Antibody recognition of a phage protein

The target is a phage protein from an unclassified member of the Caudoviricetes.

Target sequence: MELKTEIIHTDDICMIVRSGDINTYLVMDQYQNELGTVKFQNGSPVNGVTGMTLEAMIATCIYRLDALNQGQFKCDHNDIALDGLKSALYALNNRAQDRKERGVYDTENA

Starting antibody Fv, with each chain numbered sequentially: VH: QVQLLESGAELARPGASVKLSCKASGYTFTDGAYQWVRQRPGQGLEWIGAIRAKSGKTRYSQKFKGKATLTADTSSSTASMQLSSLASEDSAVYYCARVYKTDNYWGQGTSVTVSS VL: DIQMTQSPSSLSASLGGKVTITCKANQDISNRIAWYQHKPGKGPRLLIYYTDLLHSGISSRFSGSGSGRDYSFSISNLEPEDAATYYCLQFVKEPYTFGGGTKLEIK

A model of the two together, with the target as the first chain:
Amino acid sequence: MELKTEIIHTDDICMIVRSGDINTYLVMDQYQNELGTVKFQNGSPVNGVTGMTLEAMIATCIYRLDALNQGQFKCDHNDIALDGLKSALYALNNRAQDRKERGVYDTENA
Amino acid sequence: QVQLLESGAELARPGASVKLSCKASGYTFTDGAYQWVRQRPGQGLEWIGAIRAKSGKTRYSQKFKGKATLTADTSSSTASMQLSSLASEDSAVYYCARVYKTDNYWGQGTSVTVSS
Amino acid sequence: DIQMTQSPSSLSASLGGKVTITCKANQDISNRIAWYQHKPGKGPRLLIYYTDLLHSGISSRFSGSGSGRDYSFSISNLEPEDAATYYCLQFVKEPYTFGGGTKLEIK
Repeated sequence: MELKTEIIHTDDICMIVRSGDINTYLVMDQYQNELGTVKFQNGSPVNGVTGMTLEAMIATCIYRLDALNQGQFKCDHNDIALDGLKSALYALNNRAQDRKERGVYDTENA
Repeated sequence: QVQLLESGAELARPGASVKLSCKASGYTFTDGAYQWVRQRPGQGLEWIGAIRAKSGKTRYSQKFKGKATLTADTSSSTASMQLSSLASEDSAVYYCARVYKTDNYWGQGTSVTVSS
Repeated sequence: DIQMTQSPSSLSASLGGKVTITCKANQDISNRIAWYQHKPGKGPRLLIYYTDLLHSGISSRFSGSGSGRDYSFSISNLEPEDAATYYCLQFVKEPYTFGGGTKLEIK
């Protein structure tokens, strides 16, 4: 299924542009120059690994934010954000475990 | 509400220089990148280069290196392009544009005529 | 430099009709194409970028499609103010390059 292009996020540094589907995202600066690409796994990895998982992305954010929270940038907002990210990762890991217990992990089946 | 006002028409002799200006209003000047494009008579559009107003960083099409010099003056909210060593092929309408996030706004164009 | 071959160079169409303009790049531009409208005495106006994303305030009568090297731009339900020259632009690699333009006349 092909989705129409959409700018899904804009901040002072970058823009995120999604085209085609929900798996590939262009990371653009505020002047339409490419900074990078984020690719999520498209379908079952049994048919080939094409990108990262949501869990991997959240884990990366946790690591980076925790590193920032180890020095002069420590603050209550970072603590709250870390708790939220960790809760999200926990929920997704539980979803993955539930799918393994039902025998549908790594499939297109709900 | 957002406007780019370009300077008035220029008539110049071969070998001279002109400085074209592009004054921004209705938004924060320093957030933008200012691009320049020209259209020669009977021709299409050509990209010349761009400047980021905050840093002063410039990029040029190779064709226009040495011909065009881009500057940005934050105190007057003005992006400028100096065209040097003018020749008849530099006769064109010159446009500026501002890019920031989803903003894409263009001036009305400045006509430059180089007459021997 | 990336070359953009735009077709046709000119085009006439009736009010209420539909026109389609194409651009072909000489290498993959990964959907980083924009379409501009240009009228005499005015600056260019961005209509569509990233292939099919309408710029703010632009009518949905304008549409775009394509991938790789081959891209199309269409105007449906033509109105008199659509008479203009239209340009594609690739913005993947500097120098950014325009197609040769398509002059649209409304009869």

All structures and binding outcomes here are computed predictions rather than measurements.

The first candidate carries light N31Y in CDR-L1, where asparagine only grazes target Ser19. Predicted affinity improves, and this becomes the current lead. The tyrosine lies against target Ser19 and Gly20, its broad ring probably covering surface that asparagine cannot.

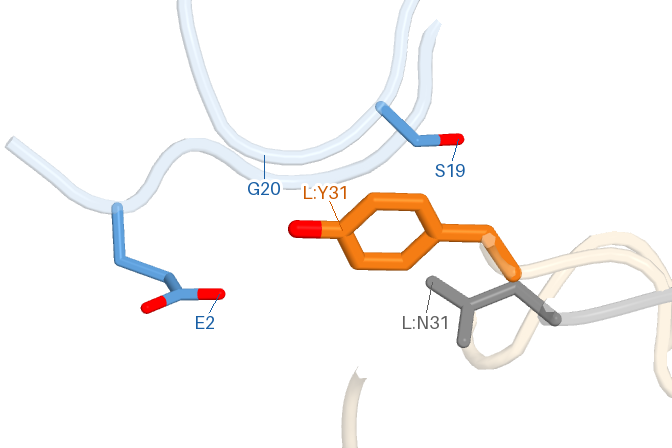
Light N31Y beside target Ser19 and Gly20, with the old side chain gray, the new one orange and target residues blue. Only one of the repeated predictions is pictured each time, with dashes for its possible hydrogen bonds; the text goes by what most predictions agree on, which may be fewer bonds.

Light V92L lengthens a CDR-L3 valine with no steady target contact. This candidate is a weaker predicted binder than the current lead. Leucine brushes target Glu34 while light Arg32 stops packing there, possibly a poor exchange.

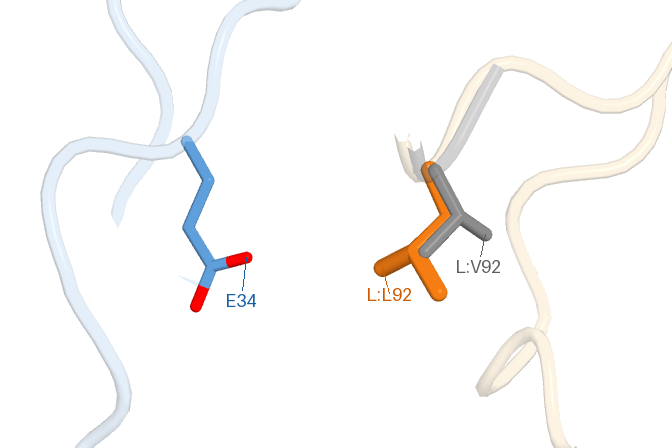
Light V92L near target Glu34.

Light Y96W replaces a CDR-L3 tyrosine that hydrogen-bonds to target Asn33. The substitution is expected to leave affinity about unchanged. Tryptophan loses the bond and skims target Tyr31, Gln32 and Asn33, suggesting that the bond is dispensable.

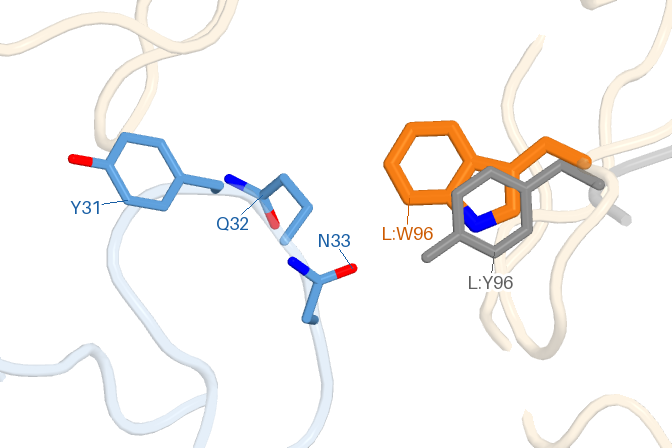
Light Y96W with target Tyr31, Gln32 and Asn33.

Heavy Y100F removes the hydroxyl from a CDR-H3 ring resting on target Gln30 and Tyr31. Modelled binding holds steady. Phenylalanine keeps both contacts, so the hydroxyl seems unnecessary, although heavy Lys101 loses its salt bridge to target Asp12.

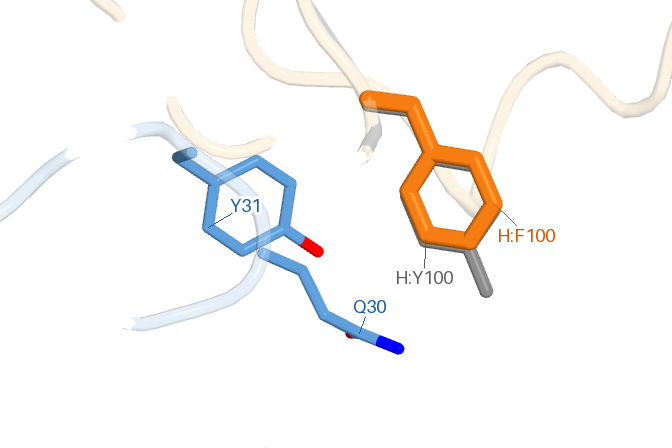
Heavy Y100F with target Gln30 and Tyr31.

Light D52N neutralizes a CDR-L2 aspartate that packs against target Lys4 and Thr5 and hydrogen-bonds to the latter's side chain and backbone. Predicted affinity is maintained. Asparagine preserves these contacts, implying that hydrogen bonding matters more here than charge.

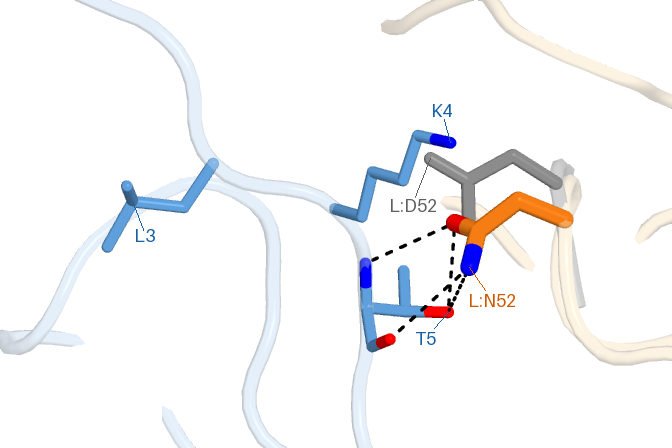
Light D52N with target Leu3, Lys4 and Thr5.

Heavy Y100S puts a small polar residue in place of the ring against target Gln30 and Tyr31. The candidate is a far weaker predicted binder than the current lead. No reliable bound arrangement emerges, but the contrast with phenylalanine points to a need for the ring.

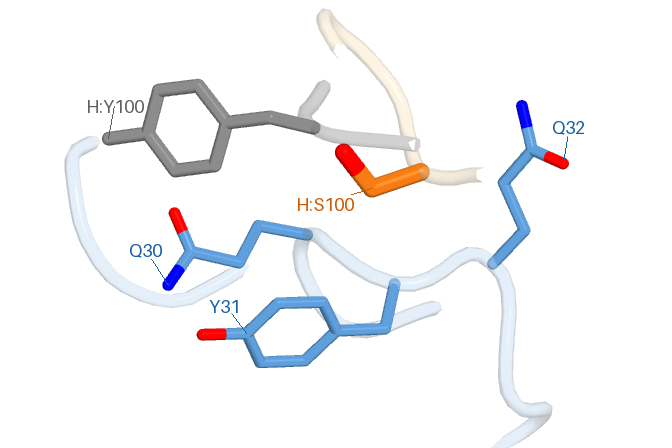
Heavy Y100S with target Gln30, Tyr31 and Gln32.

The next candidate combines light Y31V, Y50T and L53F. Light Tyr31 covers target Ser19 and Gly20. In CDR-L2, Leu53 meets target Thr5 and Ile7, while Tyr50 spans target Thr5, Val17, Leu26, Met28 and Gln32, hydrogen-bonding to Thr5 and Gln32. Together the substitutions are expected to reduce affinity sharply. The complex cannot be modelled with confidence; losing two aromatic rings is a plausible cause, but no single change can be blamed.

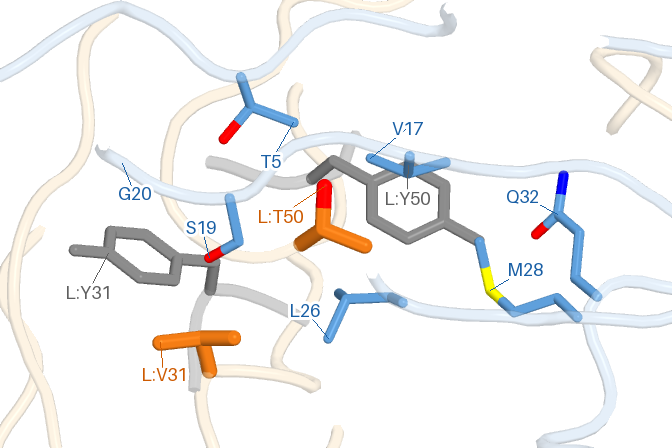
Light Y50T and Y31V with target Thr5, Val17, Ser19, Gly20, Leu26, Met28 and Gln32.

Light Y49F alters a framework tyrosine in marginal contact with target Ile7 and Gln32. Modelled binding stays about level. Phenylalanine still grazes target Gln32, and the hydroxyl appears to contribute little.

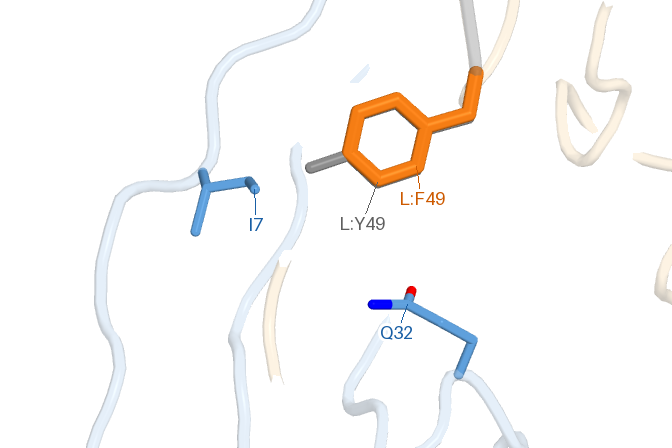
Light Y49F near target Ile7 and Gln32.

Heavy R52N and R59G, both in CDR-H2, accompany light L53V. Heavy Arg52 packs against target Tyr31, heavy Arg59 hydrogen-bonds to target Asn33, and light Leu53 touches target Thr5 and Ile7. Predicted affinity worsens greatly, and the binder's placement becomes uncertain. Shortening all three side chains may remove too much support, though their separate effects are unknown.

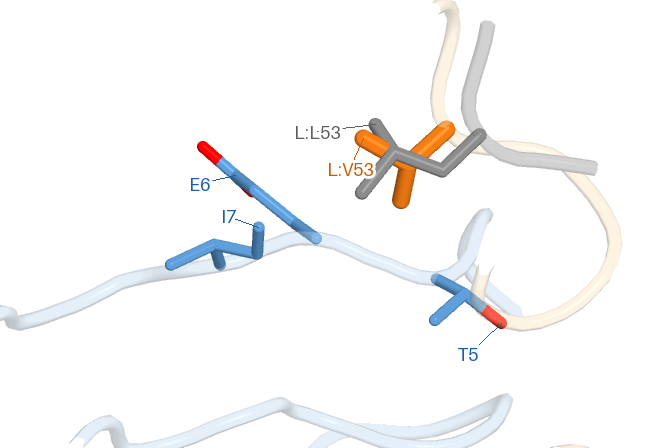
Light L53V with target Thr5, Glu6 and Ile7.

Light D52G deletes the side chain that meets target Lys4 and hydrogen-bonds to target Thr5. This candidate is predicted to bind less well than the current lead. Glycine barely reaches target Thr5, and the lost hydrogen bonds, which asparagine retains, probably explain the decline.

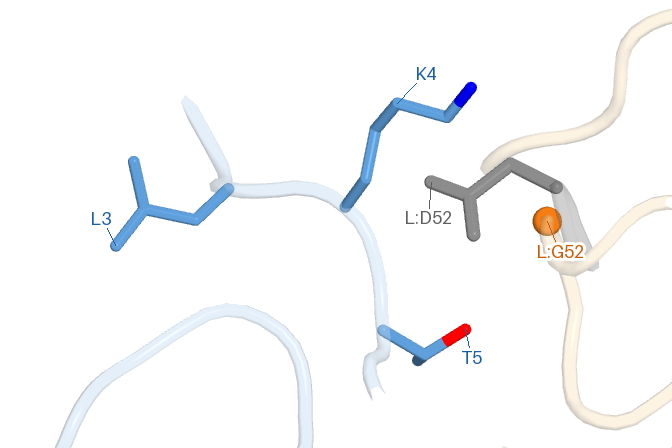
Light D52G with target Leu3, Lys4 and Thr5.

Light S30I replaces a CDR-L1 serine that just reaches target Leu26. The substitution is expected to boost affinity, and the candidate becomes the current lead. Isoleucine itself only brushes target Thr24, Leu26 and Thr37, so the benefit may be indirect. Light Tyr31 now also covers target Thr24, light Arg32 hydrogen-bonds to the backbone of target Gly36, and heavy Val99 meets target Gln32, although heavy Lys101 loses its salt bridge.

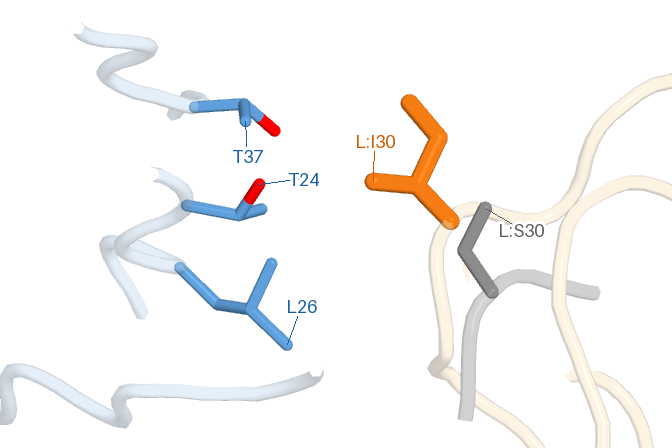
Light S30I with target Thr24, Leu26 and Thr37.

Light R32K changes a CDR-L1 arginine that packs against target Leu26, Met28 and Glu34, forms a salt bridge with Glu34, and hydrogen-bonds to target Thr37 and the Gly36 backbone. Modelled binding weakens. Lysine keeps the salt bridge but loses those hydrogen bonds, suggesting that arginine's branched guanidinium group supplies more than charge.

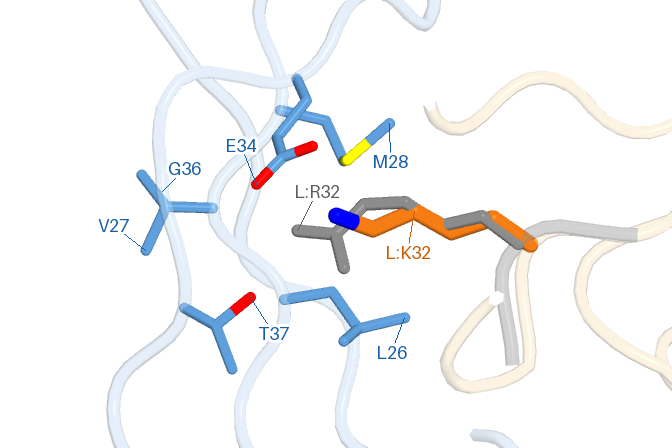
Light R32K with target Leu26, Met28, Glu34, Gly36 and Thr37.

Light Y31N, Y49F and F91H come together. Light Tyr31 covers target Ser19, Gly20 and Thr24, light Tyr49 grazes target Ile7 and Gln32, and Phe91 of CDR-L3 rests on target Met28. Predicted affinity falls steeply. The asparagine makes only faint contact, the histidine meets target Gln32 instead of Met28, and CDR-H3 loses packing. Since Y49F alone was tolerated, suspicion falls on the other two, one of which undoes an earlier gain.

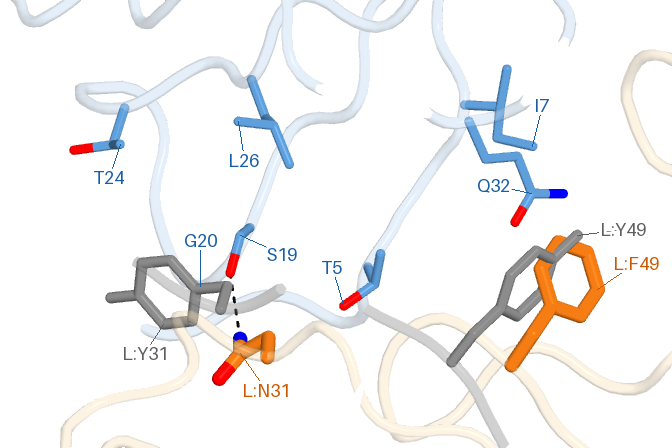
Light Y31N and Y49F with target Ile7, Ser19, Gly20, Thr24 and Gln32.

Light Y49N removes the framework ring at the fringe of target Ile7 and Gln32. The candidate is comparable to the current lead in predicted binding. Asparagine hydrogen-bonds to target Gln32, but light Tyr50 and heavy Lys101 lose their bonds to that residue, perhaps cancelling any benefit.

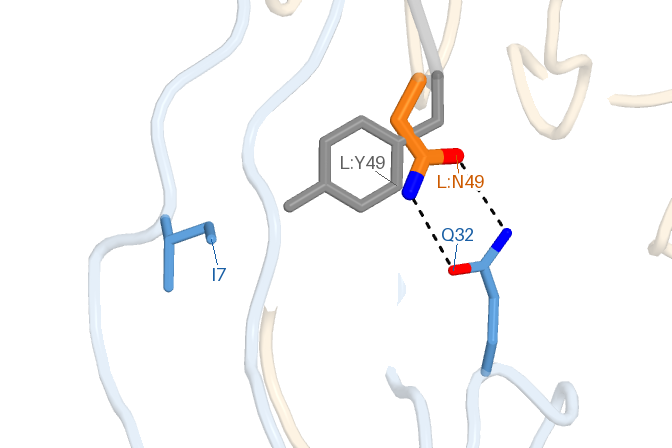
Light Y49N with target Ile7 and Gln32.

Heavy R52E and K101R are joined by light V92L. Heavy Arg52 lies against target Tyr31, and light Val92 grazes target Glu34. Lys101 of CDR-H3 packs against target Thr10 and Gln30, with backbone hydrogen bonds to target Gln30 and Gln32. The combination is expected to raise affinity and becomes the current lead. Heavy Arg101 keeps those contacts and adds packing against target Met15, a hydrogen bond to the Asp11 backbone and a salt bridge with Asp12. Light Leu92 packs against target Glu34, while heavy Glu52 still meets target Tyr31 but lies near the like charge of target Asp29. The arginine is the likeliest contributor, especially as V92L alone fared worse earlier, but its effect is not isolated.

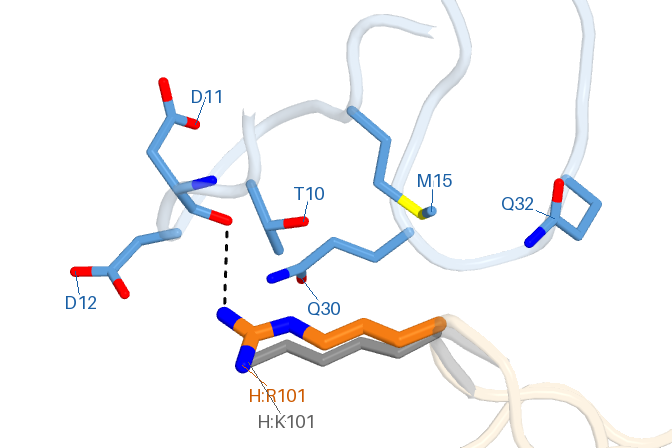
Heavy K101R with target Thr10, Asp11, Asp12, Met15, Gln30 and Gln32.

Heavy E52K and R101L are combined with light R32Q. Heavy Glu52 touches target Tyr31 near Asp29, while heavy Arg101 and light Arg32 pair with target Asp12 and Glu34, respectively. Modelled binding weakens greatly. All three replacements retain some packing, but both salt bridges vanish, along with hydrogen bonds to target Asp11, Gly36 and Thr37. These losses probably outweigh any relief of repulsion near target Asp29.

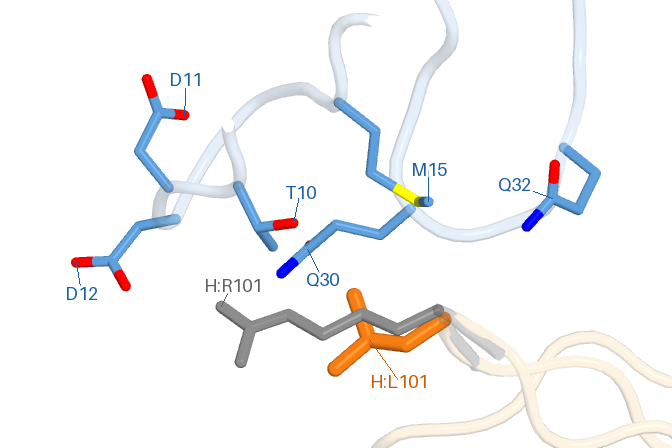
Heavy R101L with target Thr10, Asp11, Asp12, Met15, Gln30 and Gln32.

Light Y96W returns on the current lead, where the tyrosine still hydrogen-bonds to target Asn33. Predicted affinity is maintained. Tryptophan now packs against target Gln32 and Asn33, apparently an even trade for the bond.

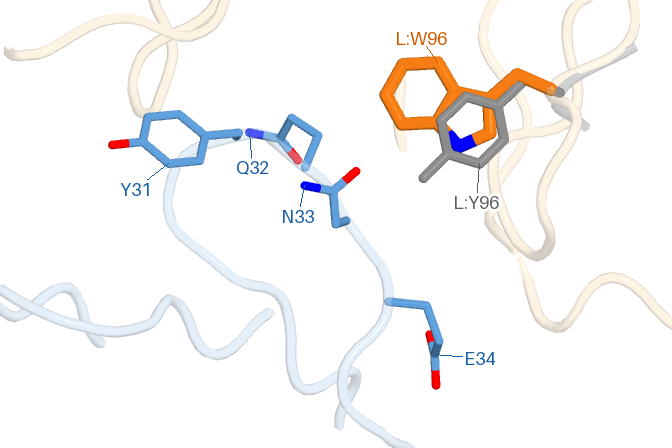
Light Y96W with target Tyr31, Gln32, Asn33 and Glu34.

Heavy Y100V swaps the ring against target Gln30 for a short, branched side chain. This candidate is a far weaker predicted binder than the current lead. Valine scarcely reaches target Gln30, and neighboring heavy Arg101 gains a hydrogen bond there but loses target Asp11 and Asp12. Hydrophobicity alone seems insufficient, and the ring may help position the loop.

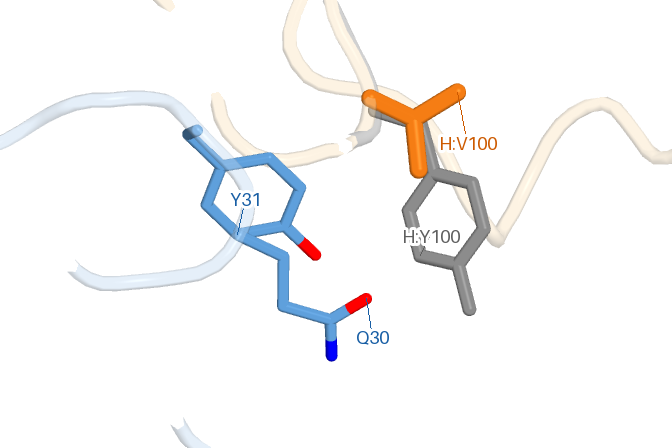
Heavy Y100V with target Gln30 and Tyr31.

The best design overall carries light S30I, N31Y and V92L with heavy R52E and K101R. Its interface is confidently modelled, and its predicted binding is far better than that of the starting antibody.

Final sequence: VH: QVQLLESGAELARPGASVKLSCKASGYTFTDGAYQWVRQRPGQGLEWIGAIEAKSGKTRYSQKFKGKATLTADTSSSTASMQLSSLASEDSAVYYCARVYRTDNYWGQGTSVTVSS VL: DIQMTQSPSSLSASLGGKVTITCKANQDIIYRIAWYQHKPGKGPRLLIYYTDLLHSGISSRFSGSGSGRDYSFSISNLEPEDAATYYCLQFLKEPYTFGGGTKLEIK

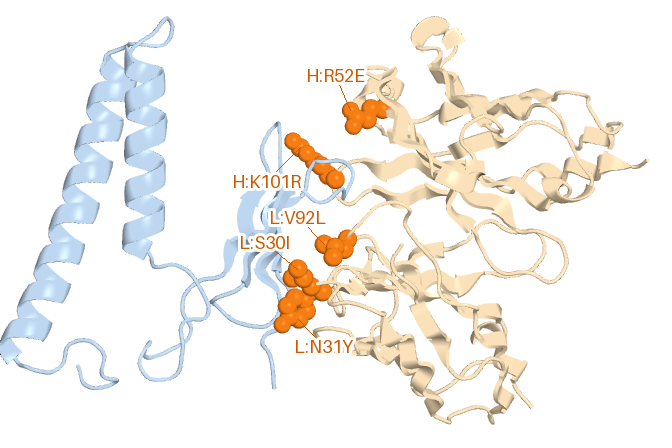
The final complex, with the target pale blue, the binder pale orange and side chains that differ from the start as orange spheres.

The predictions favor a binder that grips the target's loop from Asp29 to Glu34 and covers the neighboring strands. They favor arginine at light 32, reaching target Glu34, Gly36 and Thr37, and probably at heavy 101, reaching target Asp11 and Asp12. Aromatic rings suit heavy 100, against target Gln30, and light 31, over target Ser19, Gly20 and Thr24. Light 52 calls for a hydrogen-bonding partner for target Thr5, charged or neutral, and isoleucine is preferred to serine at light 30. Light Tyr50 and Phe91, both against target Met28, look worth keeping, although neither was varied alone. Light 49 and 96 tolerate the alternatives tried.

The changes to avoid are small residues at heavy 100, glycine at light 52, lysine at light 32, and combinations that strip away several rings or salt bridges at once.